A phenylalanine in a surface loop, with a tyrosine and a proline just after it, was the most distinctive residue of this site on an HD domain-containing protein from Bacteroidota. The binder was a 74-residue minibinder with two helices. All structures and outcomes here came from a structural model and remain unverified predictions.

Target sequence: MMFEEHYKEVLSGLKIDPAIQEKYWKAIRREYSKNNRYYHNVTHLENLIAELLPIKDSILNWPVVILSIAYHDIVYSTLKSNNEEKSAVYALRCLRQLGVNSSIREKCAEQILATKGHIVSPDIDTNYFIDADLAILGAPSEGYRNYAISIRKEYKFYPDIMYVPGRKKVLTHFLTMPRIFKTNFFYEKYEVAARINMKDELDRFTI

Starting binder: GAEELLIEAFMAAQQFVTEFVDNVADYIIRKSDDSDDDDDDDDVDELIDDLEEIEQGIMQFLEQFFLALLKVLQ

Predicted structure:
């Protein structure tokens, strides 16, 4: 079942007309299909839903998580530092126009904002969501390498003298955390592999 | 040194272009929202897409220019 179908299933449960569902999905797909999105594209959405489906029964509010997947990177520019804030504002506007109640809208915005620093939340659904967003770090070596290449391509306007220090800061940010993955499920699945992958990438910058 | 100043100038130029494009995009969206004509949505989307293409071209030029200047300094 493709992510589009999960998104539309949530909107159907909220009694939203199919024509309106299609209008809002088209806007999401258009943004995630832009040619500068080598990693932050529709495949990223599909990977997120694939990571979260096995623990769906542990999620307290599945509709919120699906909406957060759809909108969390809808605003994305490597030239800006406020993508998560702008994506949250975008999500709030869309969900208000759709008539989604304020509790769901606010929870979605909070989950999107949590992807900025991936810091532990008091909300368990948010911790599952930000862990799924980081799951790529724990991919097999080839998958991690492809991810890193895609990120480099997204930062194409940053020459290496600018990109490398910034990438080192991102890798160091995660590696200095006592615990990258907040939930037991994702920690047991990915923590060790993620640390190996990121240390290997970091070491490549010193040779 | 000269290399550090060049990096700072390049980052400032990128930020200026990004902020300018954002302001133009916001203006286009606000003007569209003031209109009662829903047919403007497709025209607005095309204008935003064109604006993003222009931004990409400017960013590519700035990078090539910066790299050329950096080679001269090295």
């Amino acid at each position: 079942m493709m992510f589009e179908e999960h998104y539309k299933e949530v909107l159907s449960g909220l009694k939203i007309d199919p024509a309106i569902q299609e209008k809002y999905w088209k806007a999401i797909r258009r943004e995630y299909s832009k040619n500068n999105r080598y990693y932050h594209n529709v495949t990223h959405l599909e990977n997120l839903i694939a990571e979260l489906l096995p623990i769906k029964d542990s999620i307290l509010n599945w509709p919120v998580v699906i909406l957060s997947i759809a909108y969390h990177d809808i605003v994305y520019s490597t030239l800006k530092s406020n993508n998560e804030e702008k994506s949250a504002v975008y999500a709030l506007r869309c969900l208000r126009q759709l008539g989604v109640n304020s509790s769901i809208r606010e929870k979605c915005a909070e989950q999107i904002l949590a992807t900025k620093g991936h810091i532990v939340s008091p909300d368990i659904d948010t911790n599952y969501f930000i862990d799924a967003d980081l799951a790529i770090l724990g991919a097999p070596s080839e998958g991690y390498r492809n991810y890193a290449i895609s990120i480099r391509k997204e930062y194409k306007f940053y020459p290496d003298i600018m990109y490398v220090p910034g990438r080192k800061k991102v890798l160091t940010h995660f590696l200095t955390m006592p615990r990258i993955f907040k939930t037991n499920f994702f920690y047991e699945k990915y923590e060790v592999a993620a640390r190996i992958n990121m240390k290997d990438e970091l070491d490549r910058f010193t040779i | 040194g000269a290399e550090e100043l060049l990096i700072e100038a390049f980052m400032a130029a990128q930020q200026f272009v990004t902020e300018f494009v954002d302001n133009v995009a916001d203006y286009i969206i606000r003007k569209s929202d003031d209109s009662d004509d829903d047919d403007d949505d497709d025209d607005v989307d095309e204008l935003i897409d064109d604006l993003e293409e222009i931004e990409q071209g400017i960013m590519q030029f700035l990078e090539q220019f910066f790299l050329a200047l950096l080679k001269v300094l090295q």

That phenylalanine, the target's F157, shared the site with nonpolar L79, P159, I161 and M162 and basic R30, K34, K80 and K86. Each variant was built on the running best and compared with it. Edited residues are the binder's, and the residues they touch are the target's.

## Variant 1: I7V+E46D

I7, in helix 1, rested against I161, while E46, in helix 2, had no steady partner. Shortening both was predicted to be harmless but no improvement, so the starting design stayed. The variant could not be placed on the target with confidence, leaving its contacts unknown.

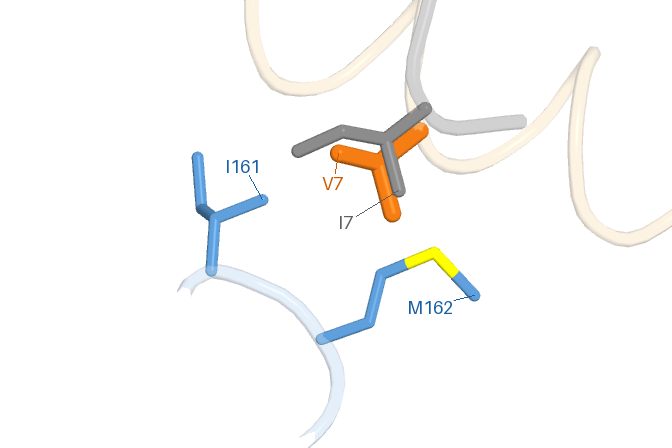
I7V near the target's I161 and M162, with the old side chain gray, the new one orange and target residues blue. These views use one predicted model apiece and draw its polar contacts as dashes; the text goes by what most predictions agree on, which may be fewer bonds.

## Variant 2: D22N+M59V+L67K

D22, in helix 1, formed salt bridges with K80 and K86. In helix 2, M59 lay against L79 and F157, and L67 against P159. This variant was predicted to bind more weakly, and its position was uncertain. Losing the acid, shortening the methionine or charging a nonpolar contact could each have contributed.

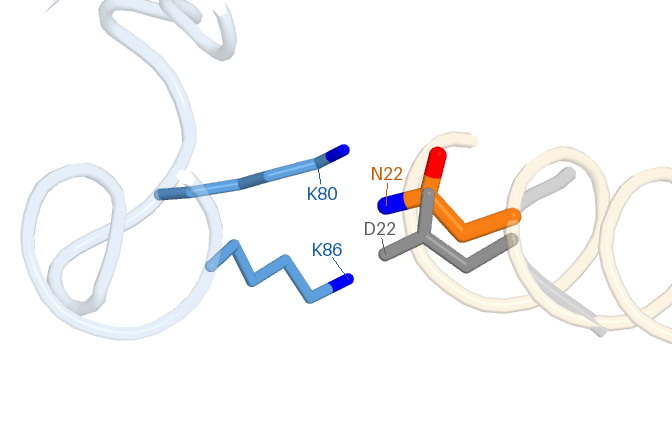
D22N, laid onto the earlier design's pose, with the target's K80 and K86.

## Variant 3: Q14K+D22E

Q14, in helix 1, hydrogen-bonded to the backbone of F157, and D22 paired with K80 and K86. Together the edits were expected to hurt. No reliable pose emerged. Since glutamate kept the charge, one possibility is that this design depended on the Q14 hydrogen bond.

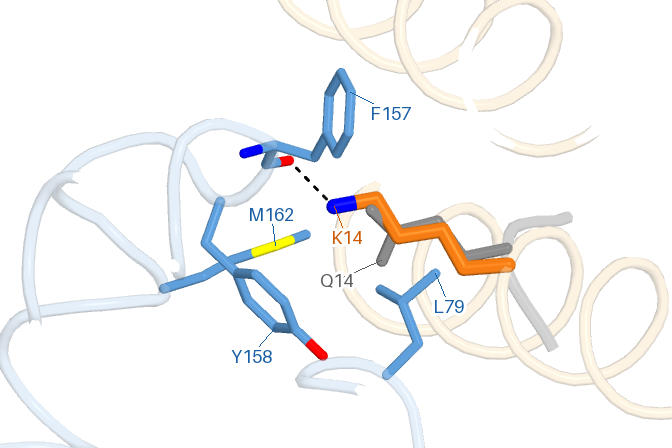
Q14K with the target's L79, F157, Y158 and M162.

## Variant 4: E3V+F10V+D45Y

In helix 1, E3 touched I161 and F10 touched M162. In helix 2, D45 formed a salt bridge with R30. The prediction was weaker binding, with no dependable placement. Removing the ring at 10 or adding bulk at 45 may have been costly, but the edits could not be separated.

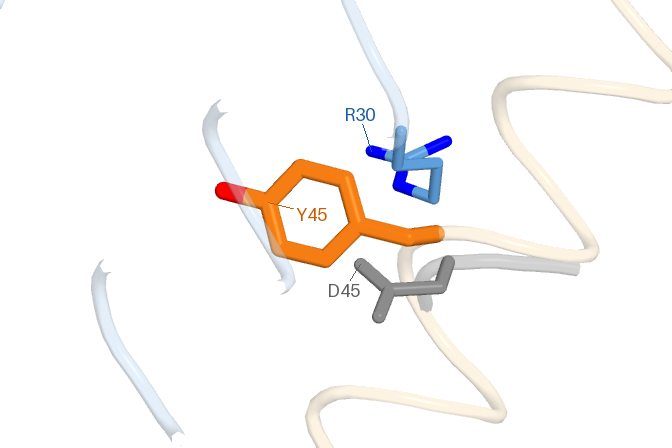
D45Y, laid onto the earlier design's pose, with the target's R30.

## Variant 5: D22K+L67Q

D22 sat by K80 and K86, and L67 covered P159. Replacing them was predicted to be harmful, and the starting design remained the running best. The pose was unresolved, but a lysine facing lysines would probably be repelled, and glutamine offers proline less nonpolar surface than leucine does.

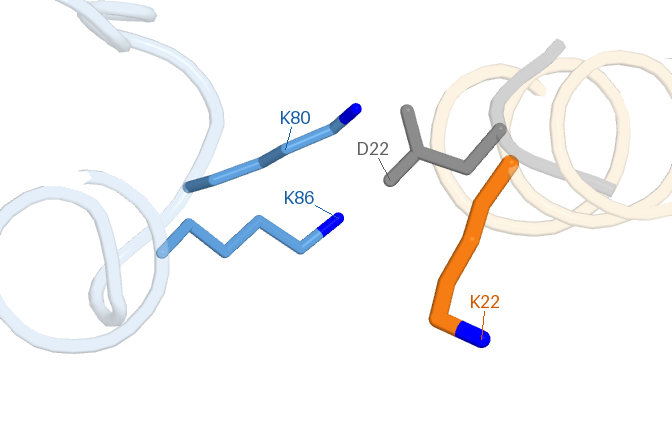
D22K with the target's K80 and K86.

## Variant 6: F10Y+Q15D

F10 leaned on M162, while Q15, also in helix 1, had no consistent contact. The variant was predicted to bind much more tightly and became the running best.

Y10 kept the M162 contact and added a hydrogen bond to the F157 backbone, whereas D15 only grazed L79. The binder's I7 and F66 also reached M162, and its Q14 reached L79. Tyrosine can pack with its ring while its hydroxyl fixes the position, which makes it the likelier contributor, though it was not tested alone.

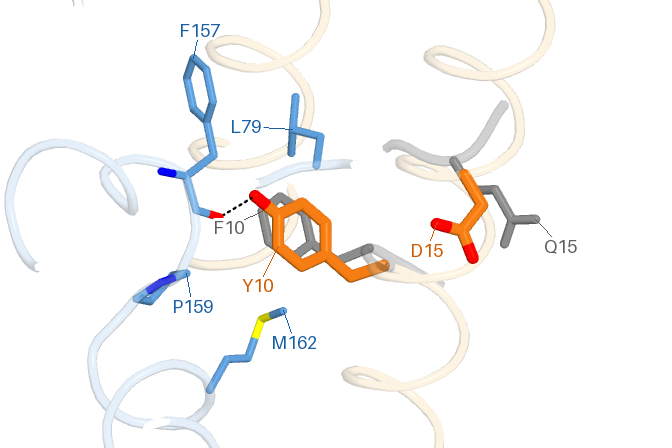
F10Y+Q15D with the target's L79, F157, P159 and M162.

## Variant 7: E19D+E46D+E63L

Neither E19, in helix 1, nor E46 had a regular partner, and E63, in helix 2, lay against F157. These edits were expected to help, and all were carried forward.

L63 touched both F157 and P159, D46 formed a salt bridge with R30, and D19 remained unengaged. The binder's F66 lost M162. Leucine probably suited the nonpolar loop better than a carboxylate, which is costly to shield from water, and the new salt bridge may have added to that.

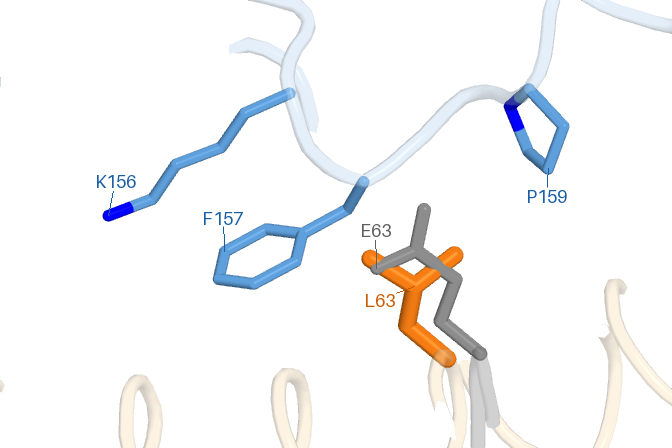
E63L with the target's K156, F157 and P159.

## Variant 8: I7Y+F66I

I7 nestled against I161 and M162, and F66, in helix 2, against P159. Much weaker binding was predicted, and the model no longer settled on a pose. Tyrosine may have been too bulky at 7, or isoleucine too short to replace the ring at 66.

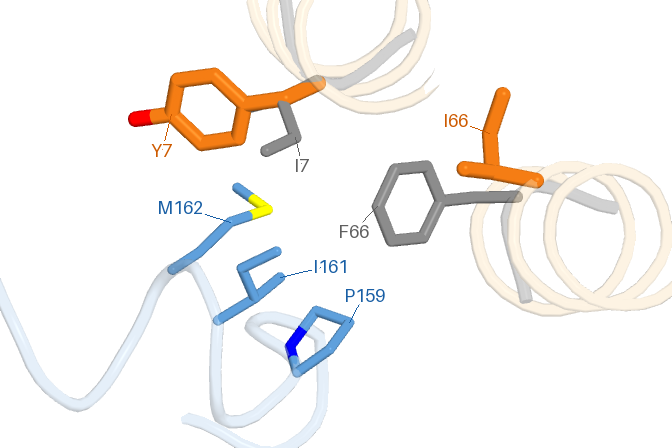
I7Y+F66I, laid onto the earlier design's pose, with the target's P159, I161 and M162.

## Variant 9: Y10V+M59V

Y10 held the F157 backbone and touched M162, while M59 spanned L79 and F157. The two valines were expected to hurt badly.

V10 made no lasting contact, and V59 reached only L79. Among other shifts, the binder's I7 lost M162, and its Q14 traded the hydrogen bond to F157 for bonds to L79 and Y158. Short side chains apparently loosened the hold on the F157 loop from both helices.

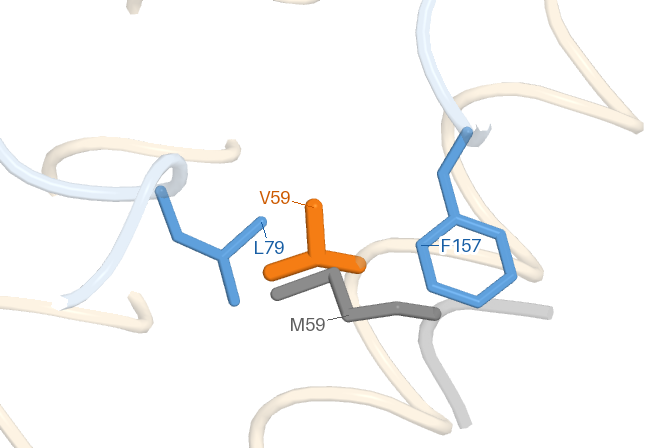
M59V with the target's L79 and F157.

## Variant 10: Q14K+D22E

The edits of variant 3 were applied to the new running best, where Q14 bonded to the F157 backbone and D22 paired with K80 and K86. The result was predicted to bind more tightly and was kept.

K14 hydrogen-bonded to the L79 backbone and lay along L79 and Y158. The longer E22 retained its salt bridges, packed against K86 and added a hydrogen bond to N82. The binder's E55 gained L79, and its F66 regained M162. Perhaps Y10, now bonding to F157, had made Q14 dispensable, although other positions had also changed since variant 3.

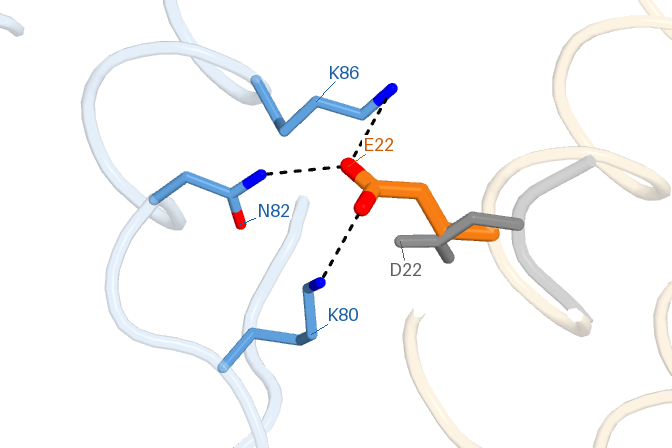
D22E with the target's K80, N82 and K86.

## Variant 11: D45E+M59K

By this stage D45 only brushed R30, while M59 still bridged L79 and F157. The pair was predicted to be very harmful, and no trustworthy pose remained. Burying a lysine's charge between nonpolar side chains seems the likelier cause, though a longer acid at 45 may also have fitted poorly.

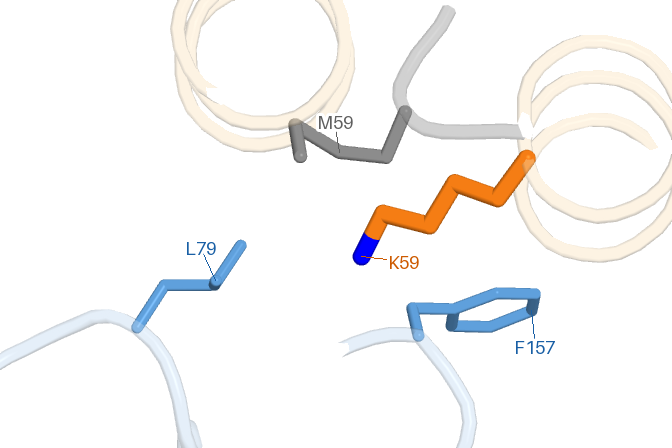
M59K with the target's L79 and F157.

## Variant 12: Q60V+L63A

Q60, in helix 2, skimmed F157, and L63 covered F157 and P159. This variant was predicted to bind more weakly. V60 did pack against F157, but A63 hardly reached it and lost P159. The new contact apparently could not make up for the missing leucine.

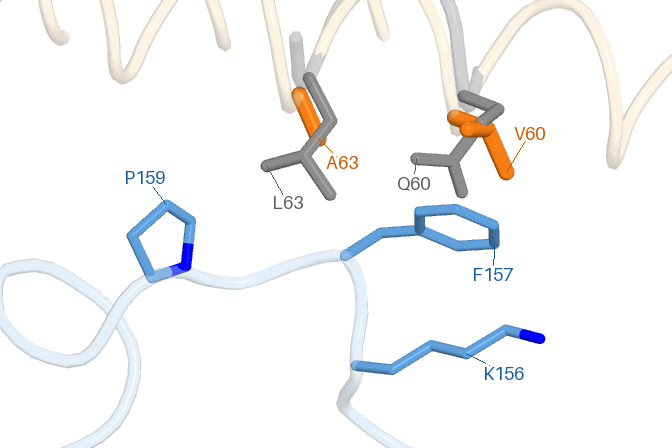
Q60V+L63A with the target's K156, F157 and P159.

## Variant 13: D19N+F66D

D19 had by now formed a salt bridge with K80, and F66 rested on P159 and M162. Changing both was expected to hurt severely. N19 barely met K80, D66 found no partner, and the binder's L67 lost P159. A small acid probably could not cover this nonpolar patch, and the lost salt bridge may have compounded the cost.

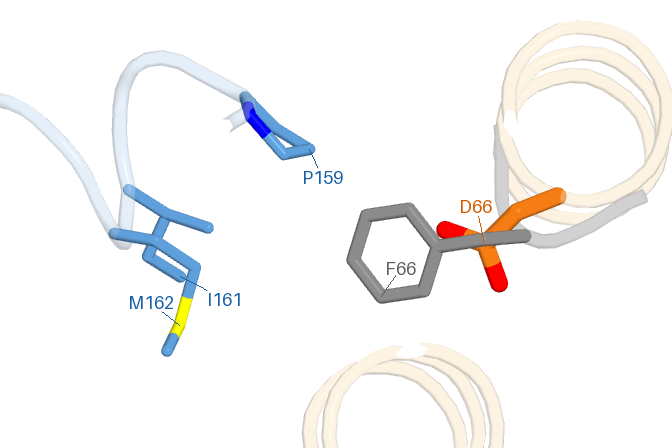
F66D with the target's P159, I161 and M162.

## Variant 14: T18A+D45A

T18, in helix 1, touched L79, and D45 made only glancing contact with R30. The two alanines were predicted to be helpful, giving a new running best.

A18 sat against both L79 and K80, and A45 against R30. Small side chains may have let the helices approach the nonpolar stems of these basic residues, while the binder's D46 and D49 paired with R30's charge. Alanine also favors helices more than threonine or aspartate does.

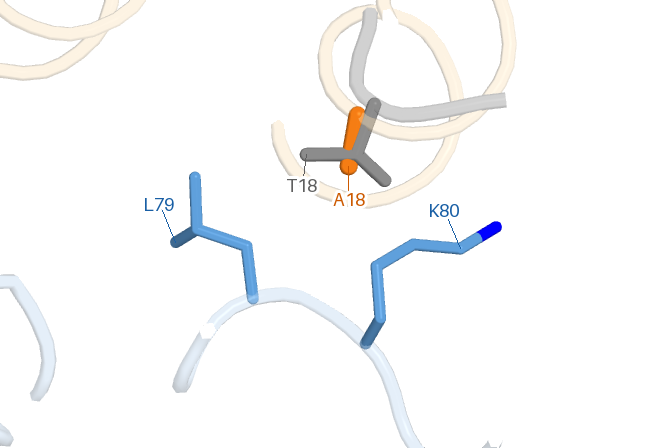
T18A with the target's L79 and K80.

## Variant 15: D37S+D50I

Neither D37, in the binder's loop, nor D50, in helix 2, engaged the target. Predicted binding was about the same, and the running best stood. S37 and I50 made no steady contacts either, which probably explains why the changes mattered so little.

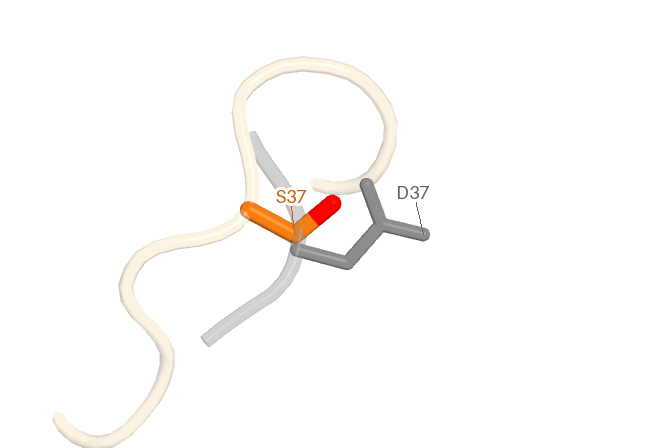
D37S, with no target residue close enough to be drawn.

## Variant 16: E22Y+D49Q

E22 engaged K80, N82 and K86. D49, in helix 2, formed salt bridges with R30 and K34 but lay near the like-charged E31. Removing these acids was expected to hurt.

Y22 only packed against the lysines, Q49 scarcely touched K34, and the binder's D26 lost its salt bridge with K86. The lost charge pairing likely outweighed any relief from repulsion by E31.

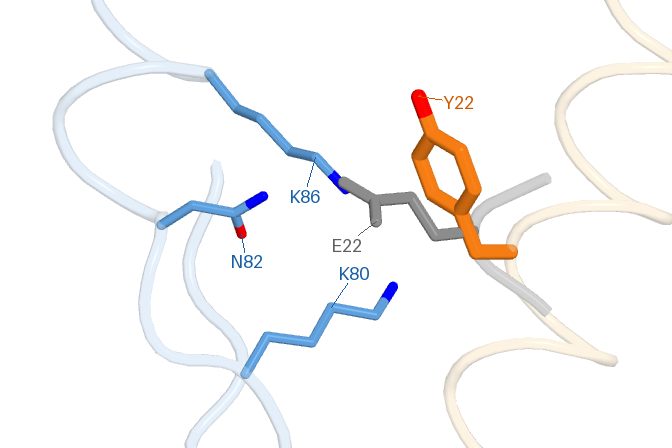
E22Y with the target's K80, N82 and K86.

## Variant 17: D33E+D42E

D33, in helix 1, just reached R93, and D42, in helix 2, had no stable contact. Lengthening both was predicted to make little difference, and neither edit was kept. E33 formed a salt bridge with R93, and E42 grazed R30. These contacts did not explain the unchanged outcome, though exposed salt bridges often add little.

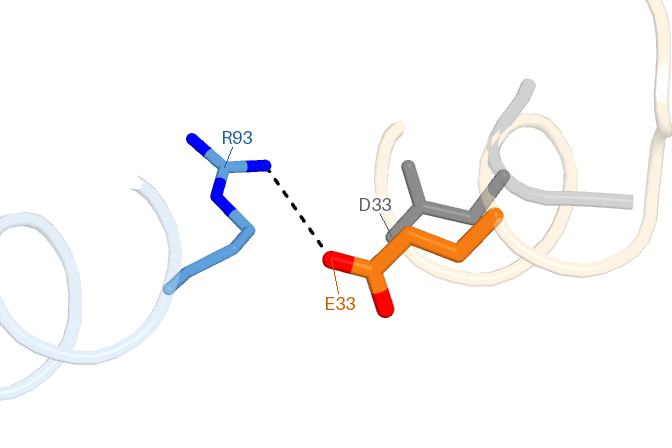
D33E with the target's R93.

## The overall best

Variant 14 was the best design, carrying F10Y+Q14K+Q15D+T18A+E19D+D22E+D45A+E46D+E63L. It was predicted to bind much more tightly than the start, with a confidently modelled interface.

Final binder: GAEELLIEAYMAAKDFVADFVENVADYIIRKSDDSDDDDDDDDVADLIDDLEEIEQGIMQFLLQFFLALLKVLQ

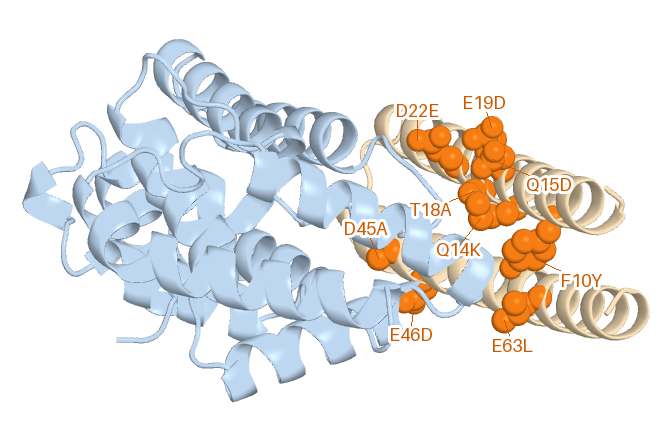
The whole final complex, with the target pale blue, the binder pale orange and side chains that differ from the start as orange spheres.

## What this target wants

The predictions favored nonpolar cover for the target's L79, F157, P159, I161 and M162, supplied by the binder's I7, M11, M59, L63, F66 and L67. They also favored side chains that both pack and hydrogen-bond to the target's backbone: tyrosine at 10 and, in designs already carrying it, lysine at 14.

Around this core they favored acids, with binder positions 19, 22 and 26 facing the target's K80 and K86, and 46, 49 and 52 facing R30 and K34. Alanine suited the close approaches at 18 and 45.

The predictions argued against shrinking 10, 59, 63 or 66, placing charge at 59, 66 or 67, enlarging 7, and removing the acid at 22. Because edits always came in groups, each preference for a single position remains an inference.